# Substitutions in a minibinder against a Bordetella DUF6314 protein

A lysine on a target loop, hydrogen-bonded to the binder's backbone, marked the site studied on this DUF6314 domain-containing protein from Bordetella. All structures were computed, and every effect described rests on a prediction of interface quality, not a measurement.

Target sequence: MMNPSADPQARSRQAEGGWSAPNVLGRLSGAWTFERGISNQANMTGRARFLPGQGDHLRYEESGTLILPTGQAIQAHRSYLYFALENGFSVWFDEPEPRLFHEVRLAAAGDVLRGAATHPCGRDQYDTVYEFRPDGSFLIRHDVKGPRKDYVSVTVFRRDESPSAPGDLSPDGFGQPSA

Starting 76-residue binder: MPSPEDEAVERLEAAKDDPEKFAAALAEFLALLSPNVPSTPEGMAKIKVYQDKNDPDVIYIQLPDGIKFNVLPLLQ

Each step altered the working design, the best so far, and was compared with it. Substitutions always refer to the binder.

Step 1. Changing Phe29 to Arg in helix 2 weakened the modelled interaction. The phenylalanine had packed against target Leu68 and Pro69, whereas the variant had no reliable pose. A charged side chain probably suited this nonpolar patch poorly.

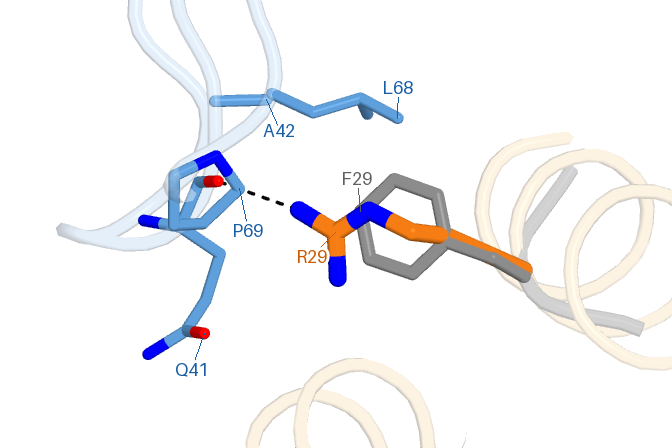
Phe29 to Arg near target Leu68 and Pro69, with the old side chain gray, the new one orange and target residues blue. These views use one predicted model apiece and draw its polar contacts as dashes; the text follows the consensus of the predictions, so the two can differ.

Step 2. Phe22 to Leu in helix 2, with Pro38 to Tyr in the following loop, was predicted to be very harmful. The original residues had rested on target Gln72 and Cys121, respectively. The variant could not be placed confidently, and either substitution might have been responsible.

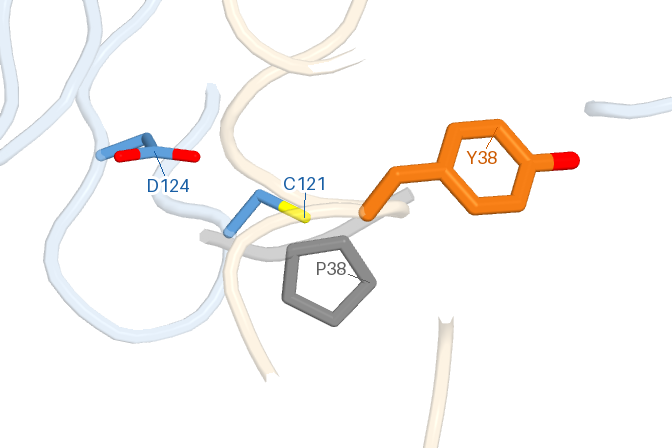
Pro38 to Tyr, overlaid on the earlier pose, near target Cys121 and Asp124.

Step 3. Lys68 to Leu in strand 3 was predicted to improve binding and was carried forward. The lysine had only grazed target His77, while the leucine packed on target Ala76. Binder Ser34 also gained a hydrogen bond to target Arg78. Better packing, or removal of a positive charge near that arginine, may have helped.

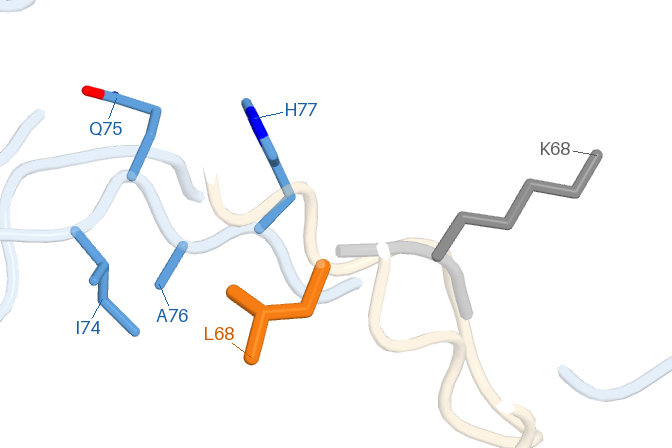
Lys68 to Leu, overlaid in the new pose, beside target Ala76 and His77.

Step 4. With Pro35 to Glu in the loop after helix 2, the modelled interaction became much weaker. The proline had nestled against target Phe93, Phe101 and Tyr126, and no dependable pose remained without it. Burying a carboxylate among aromatic rings was probably costly.

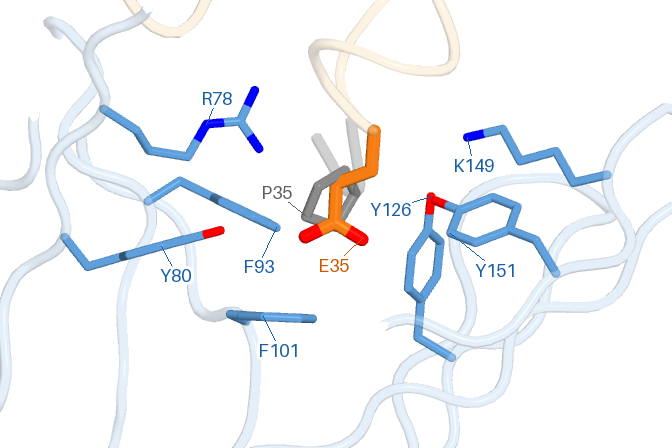
Pro35 to Glu, overlaid on the earlier pose, near target Phe93, Phe101 and Tyr126.

Step 5. Pairing Pro35 to Glu with Ser39 to Met in the same loop was predicted to impair binding severely. The serine had hydrogen-bonded to target Asp124 and packed on target Arg148. The pose was again uncertain, and because Glu35 alone had done as much, little could be learned about the methionine.

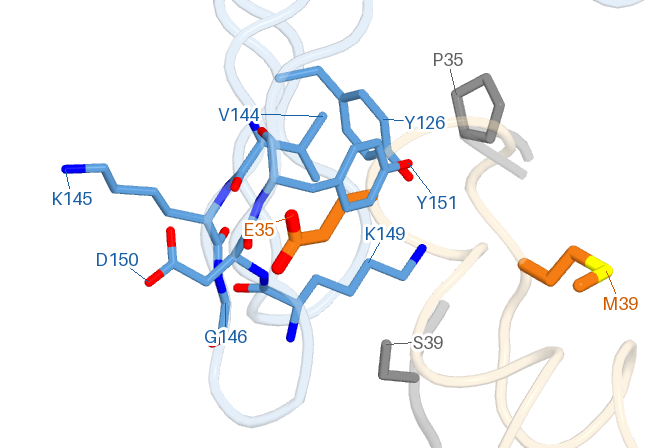
Pro35 to Glu and Ser39 to Met, overlaid on the earlier pose, near target Tyr126, Lys149 and Tyr151.

Step 6. Glu5 to Met and Glu13 to Gln, both in helix 1, strengthened the modelled interaction and joined the working design. Met5 kept the packing on target Gln41 and Tyr151 but gave up the glutamate's contacts with target Asp150, including a hydrogen bond to its backbone. Gln13 still rested on target Thr70. Less negative charge near Asp150 may have helped, although neither substitution was tested alone.

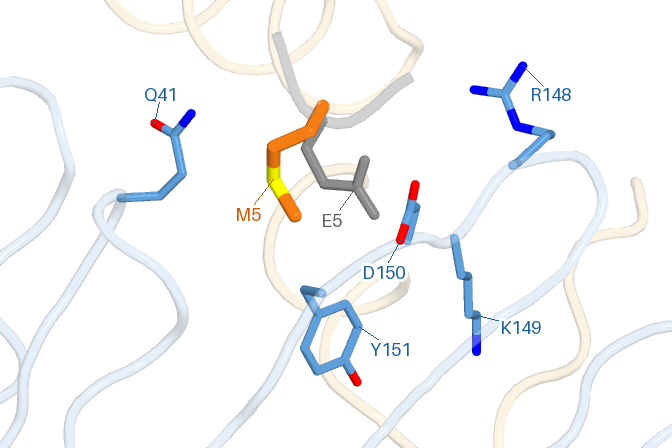
Glu5 to Met beside target Gln41, Asp150 and Tyr151.

Step 7. Pro35 to Leu was predicted to be harmful. The leucine still met target Phe101 and Tyr126 but exchanged Phe93 for His142. Binder Met5 and Leu32 lost contacts with target Tyr151, though binder Ser34 gained one. Nonpolar character alone seemed insufficient here, suggesting that proline's compact, rigid ring also mattered.

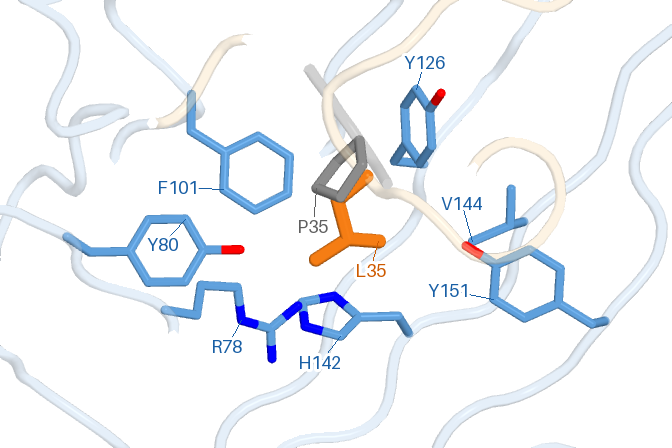
Pro35 to Leu among target Phe101, Tyr126 and His142.

Step 8. The modelled interaction weakened with Val9 to Ser in helix 1 and Leu26 to Met in helix 2. Ser9 stayed against target Pro69 and added a hydrogen bond to target Gln41, while Met26 kept the leucine's partners, target Leu68 and Ile74. These contacts did not explain the decline.

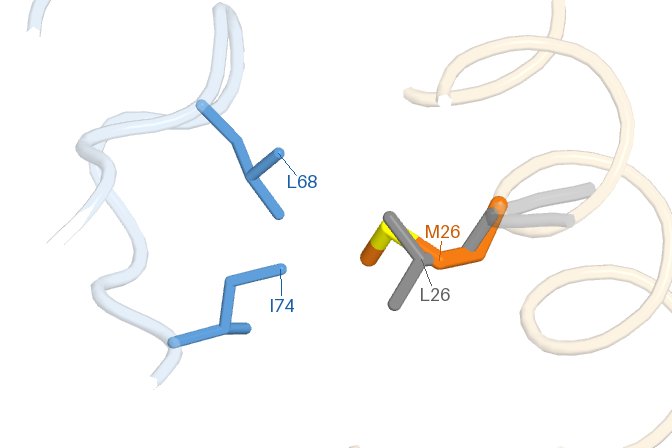
Leu26 to Met against target Leu68 and Ile74.

Step 9. Pro4 to Glu in helix 1, together with Leu26 to Lys, was predicted to impair binding greatly. The proline had packed on target Arg148 and the leucine on target Leu68 and Ile74, but the variant found no convincing pose. A charge against those two nonpolar side chains was a plausible cause, though Glu4 could have contributed.

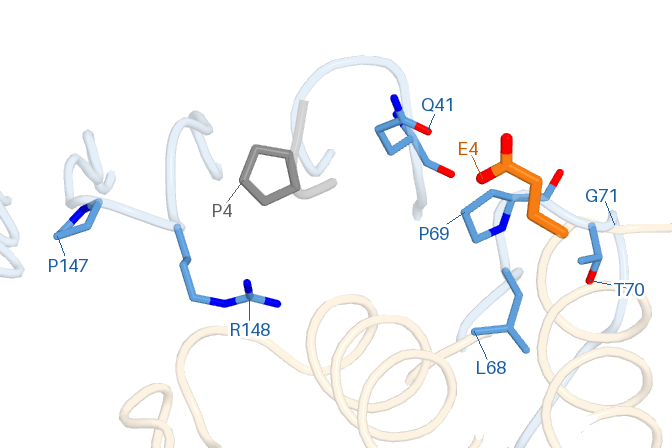
Pro4 to Glu, overlaid on the earlier pose, with target Pro147 and Arg148 among the residues drawn.

Step 10. Two loop substitutions, Asn36 to Arg and Pro38 to Met, gave a weaker modelled interaction. Arg36 kept the packing on target Phe93 and turned a hydrogen bond with target Glu95 into a salt bridge, but lay close to target Arg99. Met38 remained on target Cys121. Repulsion between the arginines, or a looser loop without proline, may have outweighed the salt bridge and the contacts gained along helix 1.

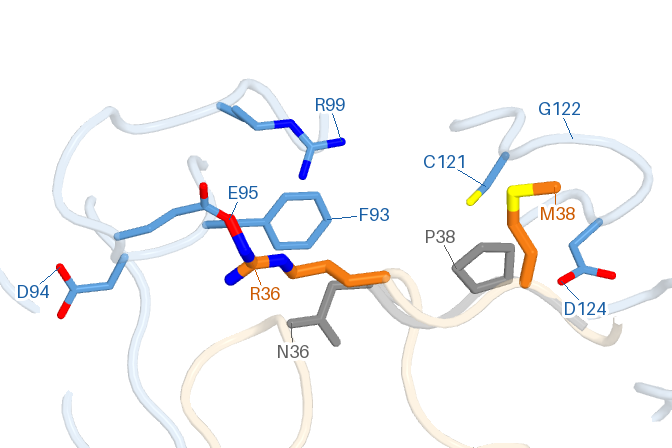
Asn36 to Arg and Pro38 to Met near target Phe93, Glu95, Arg99 and Cys121.

Step 11. Ser39 to Met, with Val71 to Thr just after strand 3, made the modelled interaction much stronger, and both were retained. Met39 gave up the serine's hydrogen bonds to target Asp124, packed on target Arg148 and Lys149, and hydrogen-bonded to Arg148 through its own backbone. Thr71 packed on target Ile74, which the valine had scarcely reached, and binder Pro4 gained contacts with target Lys149 and Asp150. Methionine may have suited the long hydrocarbon stems of arginine and lysine, but its share of the gain was not isolated.

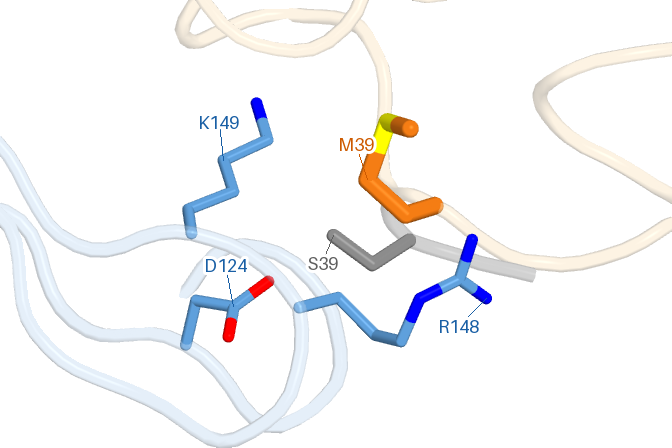
Ser39 to Met near target Asp124, Arg148 and Lys149.

Step 12. Leu68 to Pro in strand 3 and Pro73 to Phe in the loop beyond it were predicted to be harmless but no better, and were not kept. Leu68 by now only brushed target Gln75 and His77, and Pro68 brushed His77. Phe73 made marginal contact with target Ile74, where the proline had had no steady partner. Both positions appeared peripheral, which suggested that step 3 owed more to losing lysine than to gaining leucine.

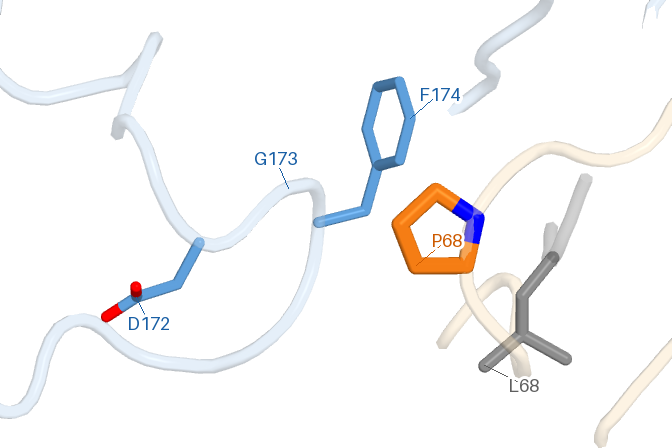
Leu68 to Pro, overlaid in the new pose, with target Asp172, Gly173 and Phe174.

Step 13. Pro35 to Glu, applied to the current working design, was predicted to be very harmful. As in step 4, a well-defined pose with proline on target Phe93, Phe101 and Tyr126 gave way to an uncertain one. Gains elsewhere apparently could not offset a charge in this pocket.

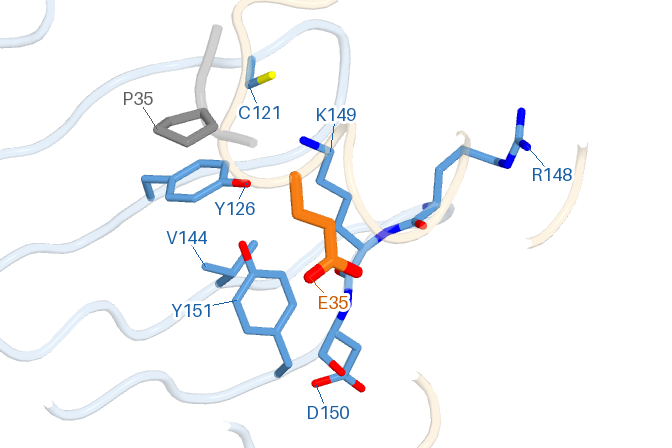
Pro35 to Glu, overlaid on the earlier pose, near target Cys121, Tyr126 and Tyr151.

Step 14. Ala31 to Tyr and Leu33 to Gln, at the end of helix 2, sharply weakened the modelled interaction. Gln33 still packed on target Tyr151 and gained a backbone hydrogen bond to target Arg78, but lost one to Tyr151 along with its packing on target Ile38. Tyr31 lacked the alanine's backbone hydrogen bond to target Lys149, and binder Leu32 lost its own to target Tyr126 and Lys149. Either substitution could have unseated the helix end.

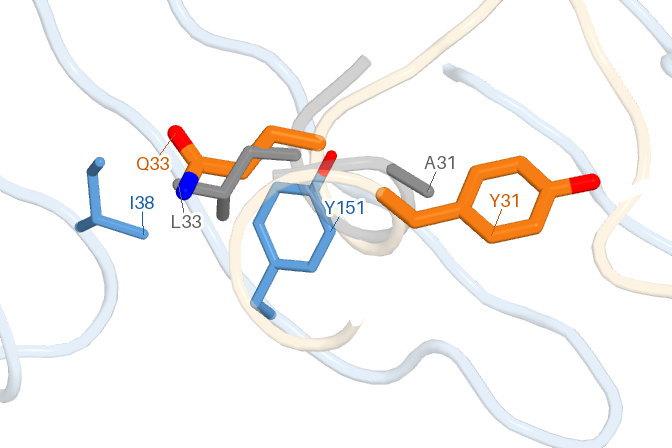
Leu33 to Gln and Ala31 to Tyr, with target Ile38 and Tyr151.

Step 15. Tyr50 to Thr in strand 1 and Ile67 to Ala in strand 3 were predicted to be helpful and were kept. Position 50 had no steady target contact before or after. Ala67 retained the isoleucine's packing on target Arg78 but not on His77. The contacts offered no clear reason for the gain.

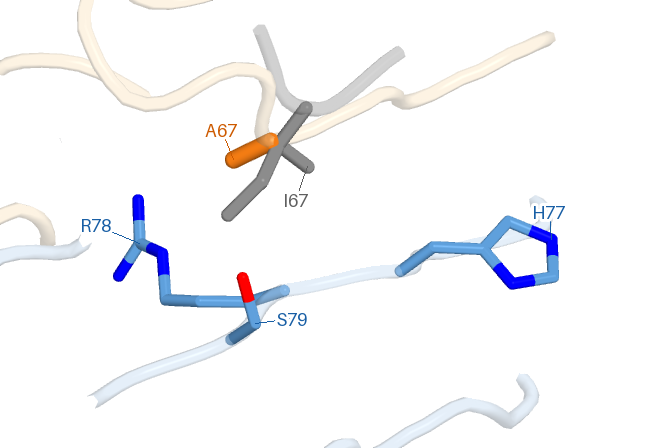
Ile67 to Ala beside target His77, Arg78 and Ser79.

The design from step 15 was the best overall, with a confidently modelled interface and far better predicted binding than the start. It carried Met5, Gln13, Met39, Thr50, Ala67, Leu68 and Thr71.

Final binder: MPSPMDEAVERLQAAKDDPEKFAAALAEFLALLSPNVPMTPEGMAKIKVTQDKNDPDVIYIQLPDGALFNTLPLLQ

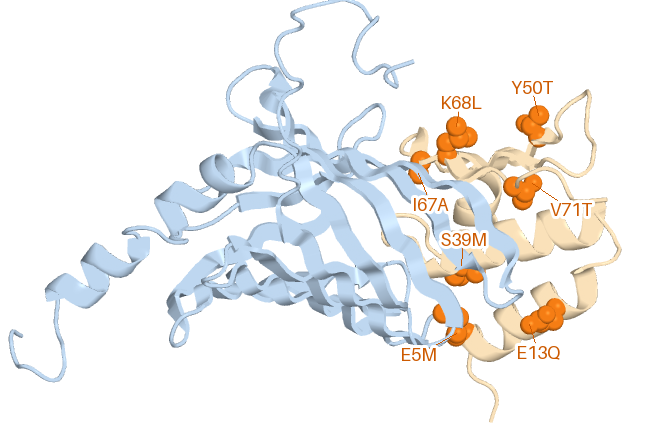
The final complex, with the target pale blue, the binder pale orange and side chains that differ from the start as orange spheres.

Most clearly, the predictions favored proline at binder position 35, against target Phe93, Phe101 and Tyr126, and disfavored arginine in place of binder Phe29, against target Leu68 and Pro69. Paired substitutions suggested keeping nonpolar leucines at binder positions 26 and 33, facing target Ile74 and Ile38, and preserving the hydrogen bonds from the backbone of binder residues 31 to 34 to target Tyr126, Lys149 and Tyr151. Around this core, the predictions favored an uncharged residue at binder position 68 and, as pairs, Met5 with Gln13, Met39 with Thr71, and Thr50 with Ala67. They argued against placing charges on the nonpolar patches, and against assuming that an added hydrogen bond or salt bridge would strengthen the interface.